Designing a minibinder for Legionella FlgN

The target is the flagellar protein FlgN from Legionella.

Target sequence: MSNLFFNQNGLPVYGKLQQQNEIDALMTRLRQAHQALQQLKQDIDKRCEKLQGVFNFLDGKQALYQQLTEQYQQTPTASLALRINKLGQAIGDLLSKLEASQPEKVIADLSSRYEELKAQLALKEALILNSNPGMTQKYEFVEEDGDSFSPAAKL

Starting binder: MRWRFFYFIRFLEAFISPMEKVLEKSKDSPIDREVRDSLKAQLEAFKKFKSRARRFEEEFWDAGKPFDPRRRR

Predicted structure:
Amino acid sequence: MSNLFFNQNGLPVYGKLQQQNEIDALMTRLRQAHQALQQLKQDIDKRCEKLQGVFNFLDGKQALYQQLTEQYQQTPTASLALRINKLGQAIGDLLSKLEASQPEKVIADLSSRYEELKAQLALKEALILNSNPGMTQKYEFVEEDGDSFSPAAKL
Amino acid sequence: MRWRFFYFIRFLEAFISPMEKVLEKSKDSPIDREVRDSLKAQLEAFKKFKSRARRFEEEFWDAGKPFDPRRRR
């Protein structure tokens, strides 16, 4: 009945094999695109964490600054003036670095790129799944068995 | 967790007003001239930061560009 080139119904298997190779290539490209997207998200998250650390540092220095300036009003000593001066220099240096690097703008630009790429990937996945219904079953099986992509987790 | 935009006028005023009070108090108090000159330079730098932050905020928000990646309206 069937052989290596034909299935049990006499249909050509080479056409099936070619379709499977194209599906495997698409899945490889989707996995690579998903990995690139996750790397971009990790970069954004790292930048957000660093910026939050800077804000936490500034909040602490602002509280100290206010405390020292209040003490100076009560007991104006040269040592308090020096401490206020050094603290102000440190804050000013940090503000200059933040102004030059513009980290909020960098994060905003990266986040816009992330959302655009995420939407493009989701559209490509939906188009592929709608055009290849059997791919939905294979895709779900791969998710259950290990190293898989999870388009459903995006919903 | 949310970003703070340290360039906003409110944040910078938390440093400017206390420094102005220190400089005024220092007129009647012992202080090294180099320290007083440094405090004056810092005050001017913070005022310049405030002026640039106000202009940048007005231009950026008027153009509709987001600073906050969570902004969705």
């Amino acid at each position: 009945m069937s052989n290596l080139f034909f299935n049990q119904n006499g249909l050509p298997v080479y056409g099936k094999l070619q379709q499977q190779n194209e599906i495997d290539a698409l899945m490889t490209r989707l996995r690579q695109a998903h990995q690139a997207l996750q790397q971009l998200k990790q970069d954004i998250d790292k930048r957000c964490e660093k910026l939050q650390g800077v804000f936490n540092f500034l909040d602490g220095k602002q509280a100290l600054y206010q405390q020292l300036t209040e003490q100076y009003q009560q007991t104006p000593t040269a040592s308090l003036a020096l401490r206020i001066n050094k603290l102000g220099q440190a804050i000013g240096d940090l503000l200059s670095k933040l102004e030059a690097s513009q980290p909020e703008k960098v994060i905003a630009d990266l986040s816009s790129r992330y959302e655009e790429l995420k939407a493009q990937l989701a559209l490509k996945e939906a188009l592929i799944l709608n055009s290849n219904p059997g791919m939905t079953q294979k895709y779900e099986f791969v998710e259950e068995d290990g190293d898989s992509f999870s388009p459903a987790a995006k919903l | 967790m949310r970003w703070r935009f340290f360039y906003f006028i409110r944040f910078l005023e938390a440093f400017i007003s206390p420094m102005e009070k220190v400089l005024e108090k220092s007129k009647d108090s012992p202080i090294d001239r180099e320290v007083r000159d440094s405090l004056k330079a810092q005050l001017e730098a913070f005022k310049k930061f405030k002026s640039r932050a106000r202009r940048f905020e007005e231009e950026f928000w008027d153009a509709g560009k987001p600073f906050d990646p969570r902004r969705r309206r």

All structures and binding effects described here are computed predictions, not measurements.

1. Q: In the starting binder, Arg4 grazes target Phe55 and Glu104, Lys25 rests on target Tyr72, Gln73 and Pro76, and Ser38 hydrogen-bonds to target Asn85 and Gln89. Is the interaction likely to be reinforced by replacing arginine 4 with phenylalanine, lysine 25 with glutamate and serine 38 with alanine?

A: No, likely badly undermined. The variant cannot be placed reliably on the target, so no single replacement can be blamed. The starting binder remains the incumbent, the best design so far.

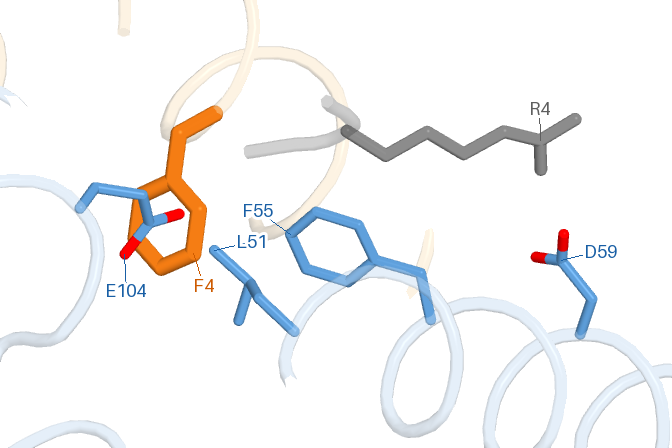
Arginine 4 to phenylalanine, overlaid on the earlier pose near target Phe55 and Glu104, with the old side chain gray, the new orange and target residues blue. Dashes in these pictures mark polar contacts in a single prediction; the description keeps to bonds found in a majority of the models.

2. Q: Binder Phe6 has no stable contact, Ser26 touches target Tyr72, and Phe46 lies against target Ile91, Gly92 and Leu95. Does changing phenylalanine 6 to glutamate, serine 26 to proline and phenylalanine 46 to lysine enhance binding?

A: No, predicted binding falls sharply, and the incumbent stays. Lys46 trades that packing for a hydrogen bond to target Gly88's backbone, and Pro26 leaves Tyr72. A charge probably suits the hydrophobic patch poorly, and proline may distort the binder's first helix.

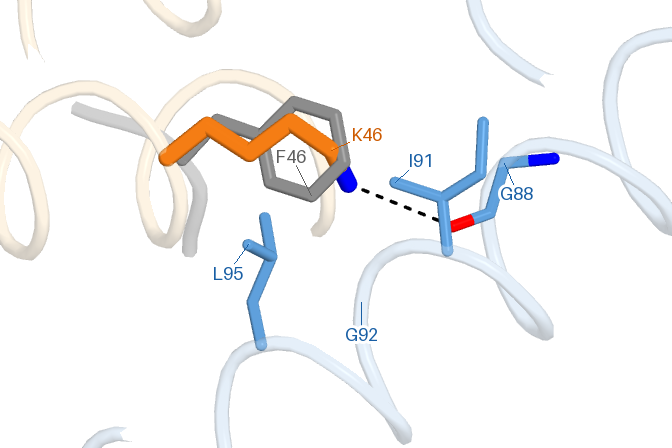
Phenylalanine 46 to lysine, with target Gly88, Ile91, Gly92 and Leu95.

3. Q: Binder Phe6 is free, while Lys25 packs against target Tyr72, Gln73 and Pro76 and bonds to Gln73's backbone. Would you keep or drop phenylalanine 6 to lysine with lysine 25 to arginine?

A: Either way; predicted binding hardly shifts, so the incumbent stays. Arg25, also long and positive, reproduces the lysine's contacts.

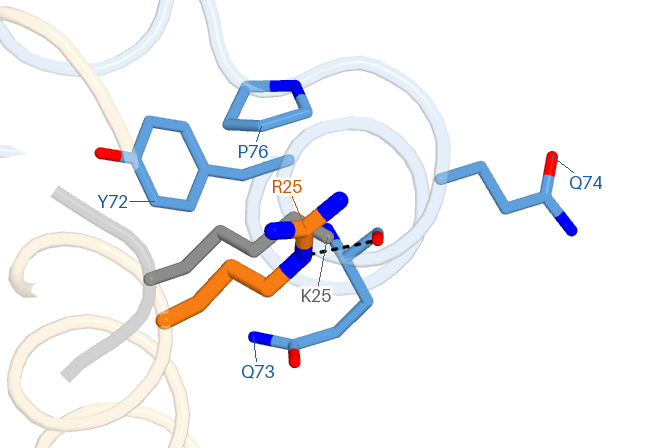
Lysine 25 to arginine, with target Tyr72, Gln73 and Pro76.

4. Q: Binder Met1 is free, Arg4 brushes target Phe55 and Glu104, and Gln42 bonds to target Asn85 while touching Gly88 and Gln89. Are methionine 1 to serine, arginine 4 to valine and glutamine 42 to asparagine likely to reinforce the interaction?

A: No, likely left as is, and none is adopted. The pose shifts, Val4 packs against target Leu51, Phe55 and Glu104, and Asn42 still reaches Asn85. Losses elsewhere, including binder Leu39's contact with target Ile84, may offset the gains.

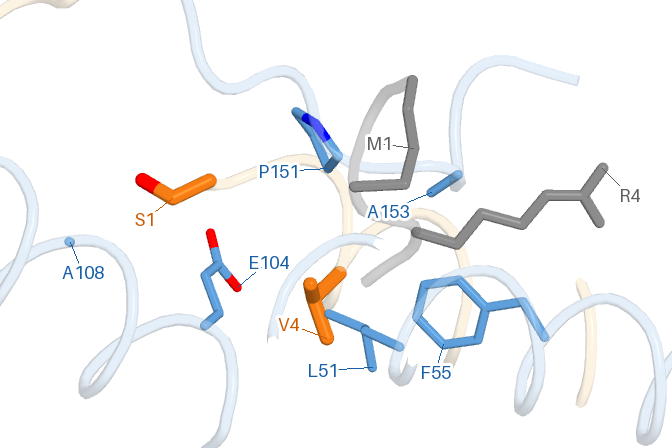
Arginine 4 to valine and methionine 1 to serine, with the old binder overlaid on the new pose, near target Leu51, Phe55, Glu104 and Ala108.

5. Q: Binder Pro18 sits against target Tyr65 and Thr69, and Ala45 has no lasting contact. Does the variant with proline 18 to leucine and alanine 45 to arginine enhance binding?

A: Yes, it enhances predicted binding and becomes the incumbent. Leu18 adds target Gln66 and may make the helix more regular. Arg45 forms a salt bridge with target Asp93 and hydrogen bonds to Ser96 and Gly92's backbone. Either replacement could explain the gain.

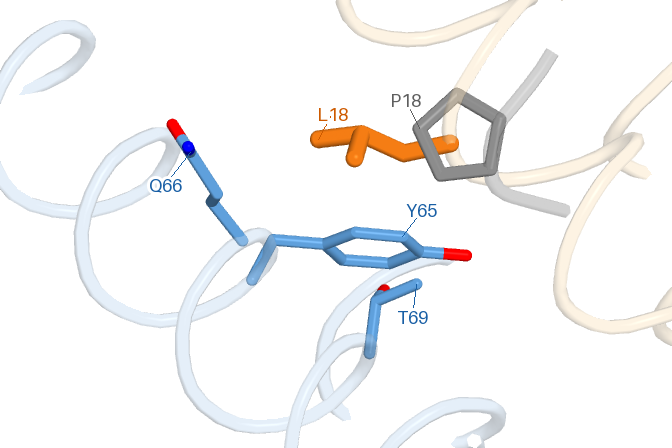
Proline 18 to leucine, with target Tyr65, Gln66 and Thr69.

6. Q: Binder Phe6 is free, Val35 meets target Ala81, Leu82 and Asn85, and Leu39 meets target Ile84 and Asn85. Would you keep phenylalanine 6 to asparagine, valine 35 to methionine and leucine 39 to isoleucine?

A: Either way; modelled binding is similar, and the incumbent stands. In a shifted pose, Met35 keeps the valine's partners and Ile39 retains only Asn85. Both sites seem to tolerate hydrophobic exchanges.

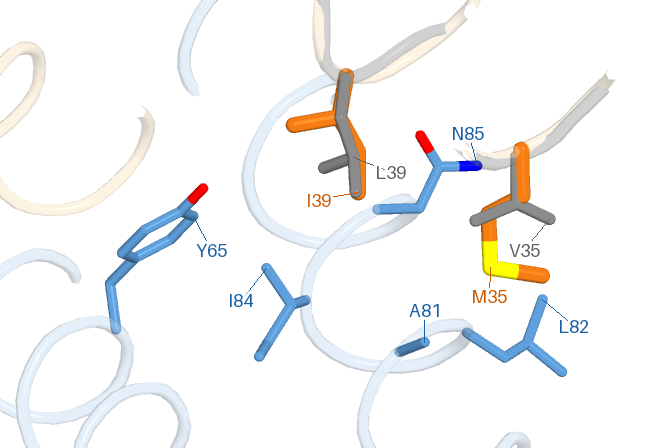
Valine 35 to methionine and leucine 39 to isoleucine, with target Ala81, Leu82, Ile84 and Asn85.

7. Q: Binder Phe11 contacts target Leu58 and Gln62, Phe49 covers target Gly92, Leu95, Ser96 and Glu99, and Phe56 is free. Are phenylalanine 11 to tryptophan, phenylalanine 49 to tryptophan and phenylalanine 56 to tyrosine likely to reinforce the interaction?

A: No, likely left as is, and the incumbent holds. The pose shifts, Trp11 adds target Leu95 and a hydrogen bond to Asp59, and Trp49 bonds to Glu99. Larger rings fit, but extra bonds bring no evident benefit.

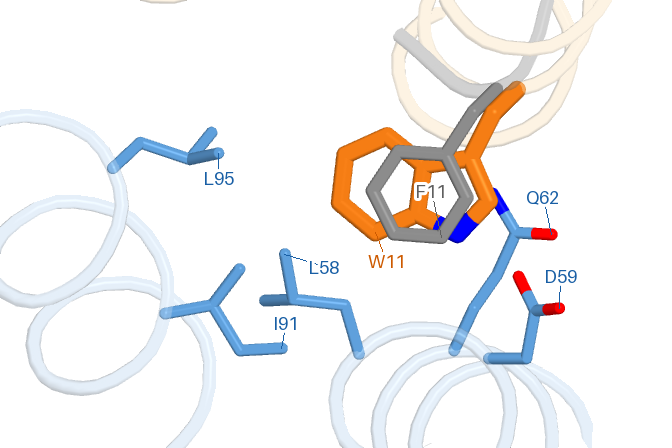
Phenylalanine 11 to tryptophan, with target Leu58, Asp59, Gln62 and Leu95.

8. Q: Binder Phe5 skims target Glu104, while Arg2 and Trp61 have no regular partners. Do arginine 2 to alanine, phenylalanine 5 to tyrosine and tryptophan 61 to valine enhance binding?

A: No, predicted binding is essentially unaltered, and nothing carries forward. Tyr5 packs against Glu104, while Ala2 and Val61 stay free, suggesting these positions contribute little.

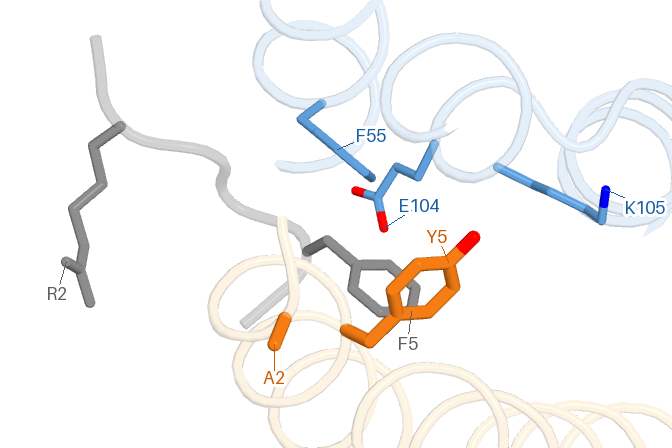
Phenylalanine 5 to tyrosine and arginine 2 to alanine, near target Phe55 and Glu104.

9. Q: Binder Gln42 bonds to target Asn85 and lies against Gly88, and Arg52 forms a salt bridge with target Glu99. Would you keep glutamine 42 to phenylalanine with arginine 52 to lysine?

A: Drop it; predicted binding suffers greatly. Lys52 preserves the salt bridge, which points suspicion at Phe42. It touches only target Gln89, and its ring may be too bulky for the close approach to Gly88.

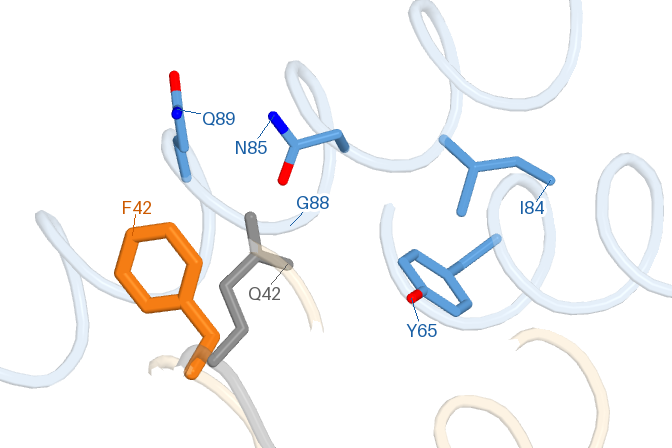
Glutamine 42 to phenylalanine, with target Asn85, Gly88 and Gln89.

10. Q: Binder Ala14 just reaches target Gln62, and Leu18 contacts target Tyr65, Gln66 and Thr69. Are alanine 14 to methionine and leucine 18 to lysine likely to reinforce the interaction?

A: No, likely left as is, so the incumbent remains. Met14 packs against Gln62 and Gln66, and Lys18 forms a salt bridge with target Glu70. Binder Val22 loses target Ile84, however, so gains and losses may cancel.

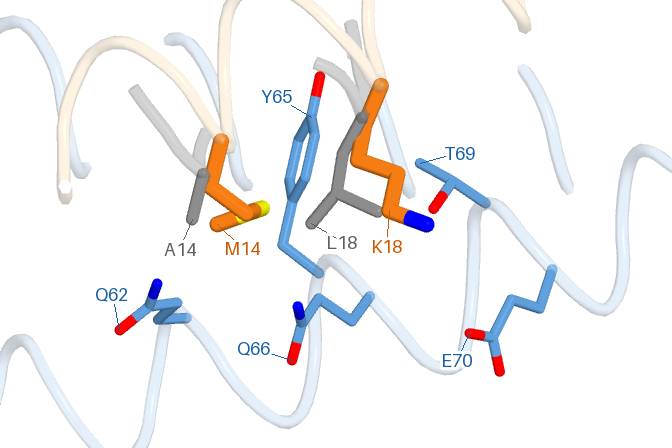
Leucine 18 to lysine and alanine 14 to methionine, with target Gln62, Tyr65, Gln66 and Glu70.

11. Q: Binder Phe6 is free, and Pro30, in the loop between helices, grazes target Pro76, Thr77 and Ala78. Do phenylalanine 6 to histidine and proline 30 to isoleucine enhance binding?

A: No, computed binding is about the same, and the incumbent stays. His6 is free and Ile30 only brushes Ala78, so both seem peripheral.

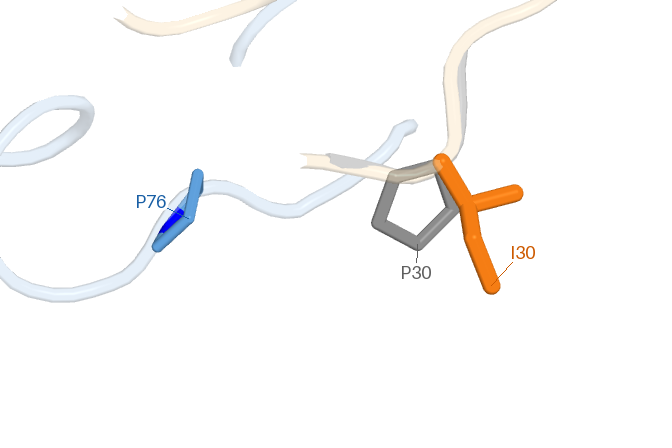
Proline 30 to isoleucine, near target Pro76.

12. Q: Binder Phe5 skims target Glu104, Lys25 rests on target Tyr72, Gln73 and Pro76, and Leu39 meets target Ile84 and Asn85. Would you keep phenylalanine 5 to lysine, lysine 25 to asparagine and leucine 39 to arginine?

A: Drop it; predicted binding suffers badly, and the binder takes a different pose. Lys5 is free, Asn25 scarcely reaches Gln73, and Arg39 hydrogen-bonds to Asn85 instead of packing. Shortening position 25 and charging position 39 are both plausible causes.

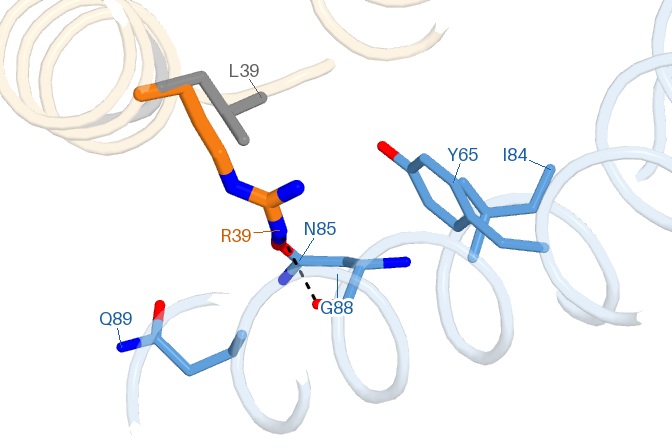
Leucine 39 to arginine, with the old binder overlaid on the new pose, near target Tyr65, Ile84 and Asn85.

13. Q: Binder Val35 meets target Ala81, Leu82 and Asn85, Phe49 covers target Gly92, Leu95, Ser96 and Glu99, and Trp61 is free. Are valine 35 to methionine, phenylalanine 49 to histidine and tryptophan 61 to phenylalanine likely to reinforce the interaction?

A: No, likely left as is, and none is retained. Met35 keeps the same partners, while His49 loses Gly92 but bonds to Glu99. This partly polar site seems to accept various rings.

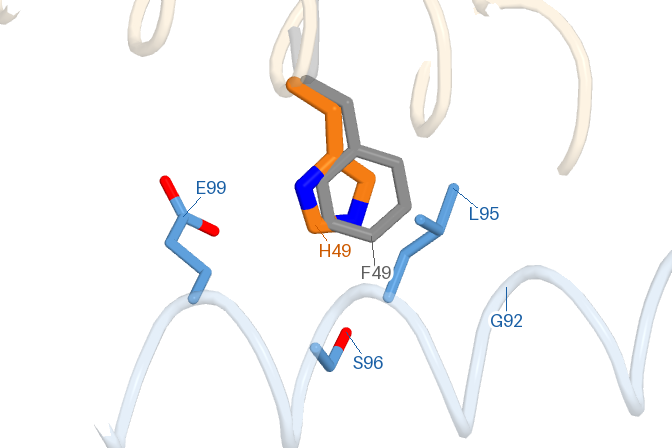
Phenylalanine 49 to histidine, with target Gly92, Leu95, Ser96 and Glu99.

14. Q: Binder Met1 is free, Phe15 nestles against target Gln62, Tyr65 and Ile91, and Leu39 meets target Ile84 and Asn85. Do methionine 1 to lysine, phenylalanine 15 to tyrosine and leucine 39 to glutamate enhance binding?

A: No, they greatly reduce predicted binding and are discarded. The pose shifts, Tyr15 loses Gln62, and Glu39 gives up its packing for a hydrogen bond to Tyr65. Burying polar groups between the proteins is probably costly.

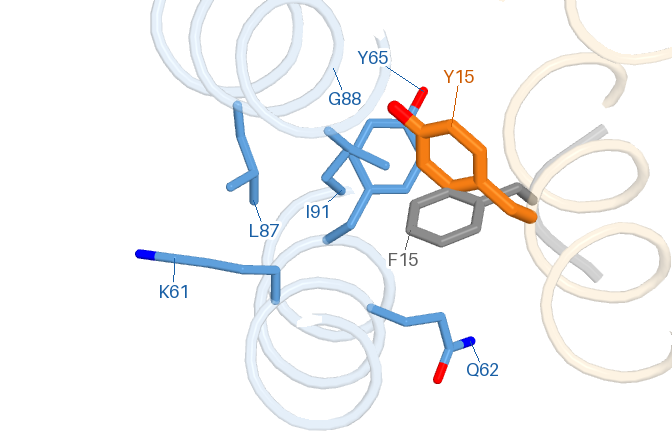
Phenylalanine 15 to tyrosine, with target Gln62, Tyr65 and Ile91.

15. Q: Binder Arg4 now lies against target Phe55, Gln42 bonds to target Asn85 and touches Gly88, and Trp61 is free. Would you keep arginine 4 to isoleucine, glutamine 42 to asparagine and tryptophan 61 to valine?

A: Keep it; predicted binding improves, giving a new incumbent. Ile4 packs against target Leu51 and Glu104, binder Met1 gains target Ile107 and Ala108, and binder Trp3 gains Phe55. Asn42 loses the Asn85 bonds. The last two replacements each appeared in neutral rounds, so hydrophobic packing around Ile4 is the likeliest explanation, though it is not isolated.

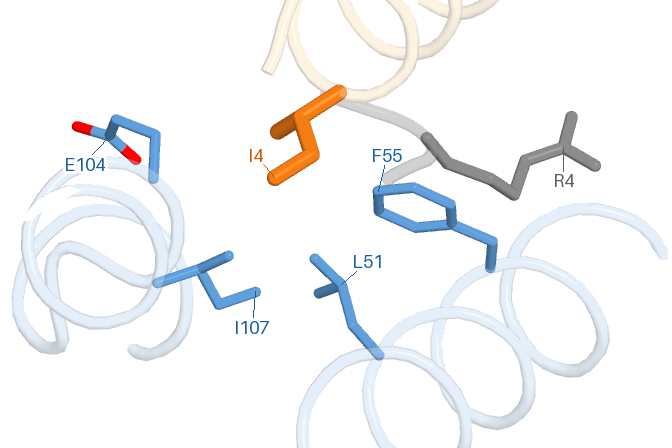
Arginine 4 to isoleucine, with the old binder overlaid on the new pose, near target Leu51, Phe55, Glu104 and Ile107.

16. Q: Binder Phe15 contacts target Gln62, Tyr65 and Ile91, while Leu39 packs against target Asn85 and bonds to it through its own backbone. Are phenylalanine 15 to tyrosine and leucine 39 to asparagine likely to reinforce the interaction?

A: No, likely undermined, and the incumbent stays. Tyr15 adds a bond to Gln62's backbone and Asn39 still touches Asn85, but binder Phe11 loses Ile91 and its own Gln62 bond. Added polarity again seems unwelcome.

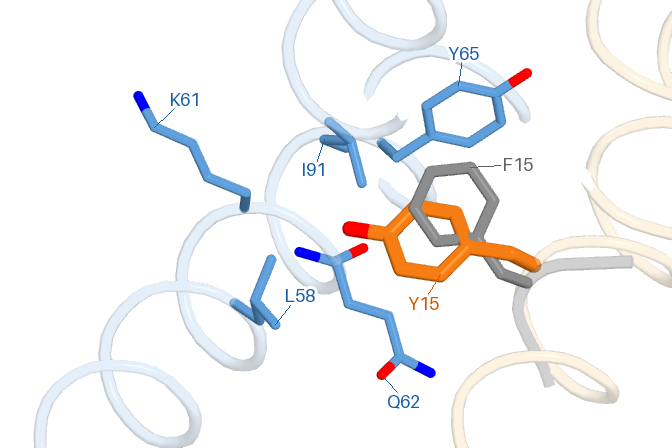
Phenylalanine 15 to tyrosine, with target Leu58, Gln62, Tyr65 and Ile91.

17. Q: Binder Phe11 contacts target Leu58, Gln62, Ile91 and Leu95, Phe15 contacts target Gln62, Tyr65 and Ile91, and Phe56 grazes target Glu104. Do phenylalanine 11 to tyrosine, phenylalanine 15 to tyrosine and phenylalanine 56 to tyrosine enhance binding?

A: No, they reduce predicted binding and are dropped. Tyr11 touches only target Leu58 and Asp59, Tyr15 bonds to Gln62's backbone, and Tyr56 is free. The hydroxyls may disturb hydrophobic packing. Every Tyr15 variant has fared worse, although each carried other replacements.

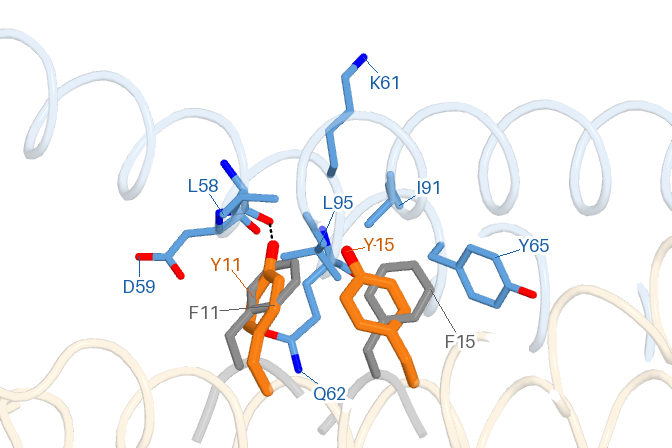
Phenylalanines 11 and 15 to tyrosine, with target Leu58, Asp59, Gln62, Ile91 and Leu95.

18. Q: Binder Ser26 touches target Tyr72, Val35 meets target Ala81, Leu82 and Asn85, and Asp62 is free. Would you keep serine 26 to alanine, valine 35 to leucine and aspartate 62 to arginine?

A: Either way; predicted binding doesn't appreciably shift, so the incumbent holds. Ala26 and Leu35 keep the same partners, suggesting that the serine hydroxyl is dispensable and position 35 has room to spare.

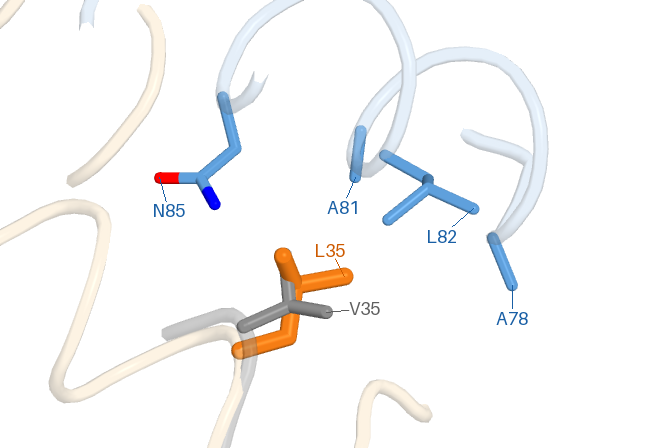
Valine 35 to leucine, with target Ala81, Leu82 and Asn85.

19. Q: Binder Arg2 is free, Phe5 lies against target Glu104, and Ile31 touches target Ala81. Are arginine 2 to alanine, phenylalanine 5 to tyrosine and isoleucine 31 to alanine likely to reinforce the interaction?

A: No, likely left as is, and the incumbent remains. Tyr5 adds a hydrogen bond to Glu104, while Ala31 only brushes target Tyr72 and Ala81. Both effects may be small, or may cancel.

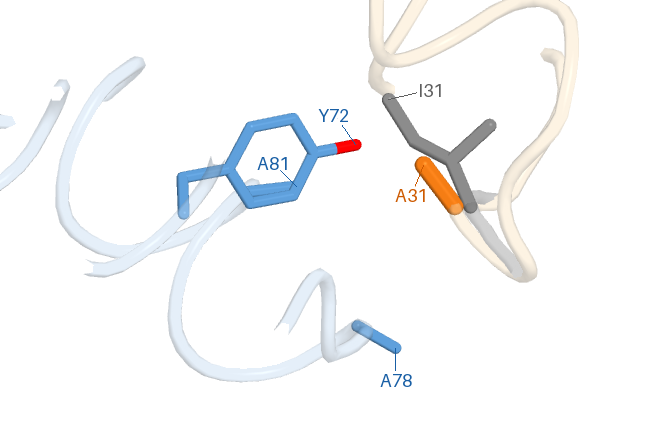
Isoleucine 31 to alanine, with target Tyr72, Ala78 and Ala81.

The best design comes from round 15 and carries proline 18 to leucine, alanine 45 to arginine, arginine 4 to isoleucine, glutamine 42 to asparagine and tryptophan 61 to valine. It is predicted to bind far better than the starting binder, with a confidently modelled interface.

Final binder: MRWIFFYFIRFLEAFISLMEKVLEKSKDSPIDREVRDSLKANLERFKKFKSRARRFEEEFVDAGKPFDPRRRR

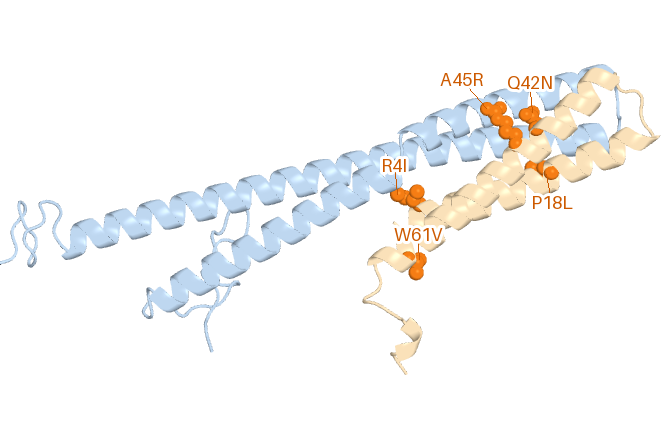
The final complex, with the target pale blue, the binder pale orange and side chains that differ from the start as orange spheres.

The predictions favor a hydrophobic face laid along FlgN's helices, though these preferences are inferred from grouped replacements. Binder Phe11, Phe15 and Phe46 cover the patch around target Leu58, Tyr65, Ile91 and Leu95, and Trp3 and Ile4 extend the packing to target Leu51 and Phe55. The binder does best with leucine or isoleucine at 39, a ring at 49, and leucine or lysine at 18. At the margins, the predictions favor a long positive side chain at binder position 25 against target Tyr72 and Gln73, Arg45 facing target Asp93, and Arg52 facing target Glu99. On the binder, they argue against tyrosine at 11 or 15, polar or charged residues at 39, lysine at 46, a bulky ring at 42 and proline at 26.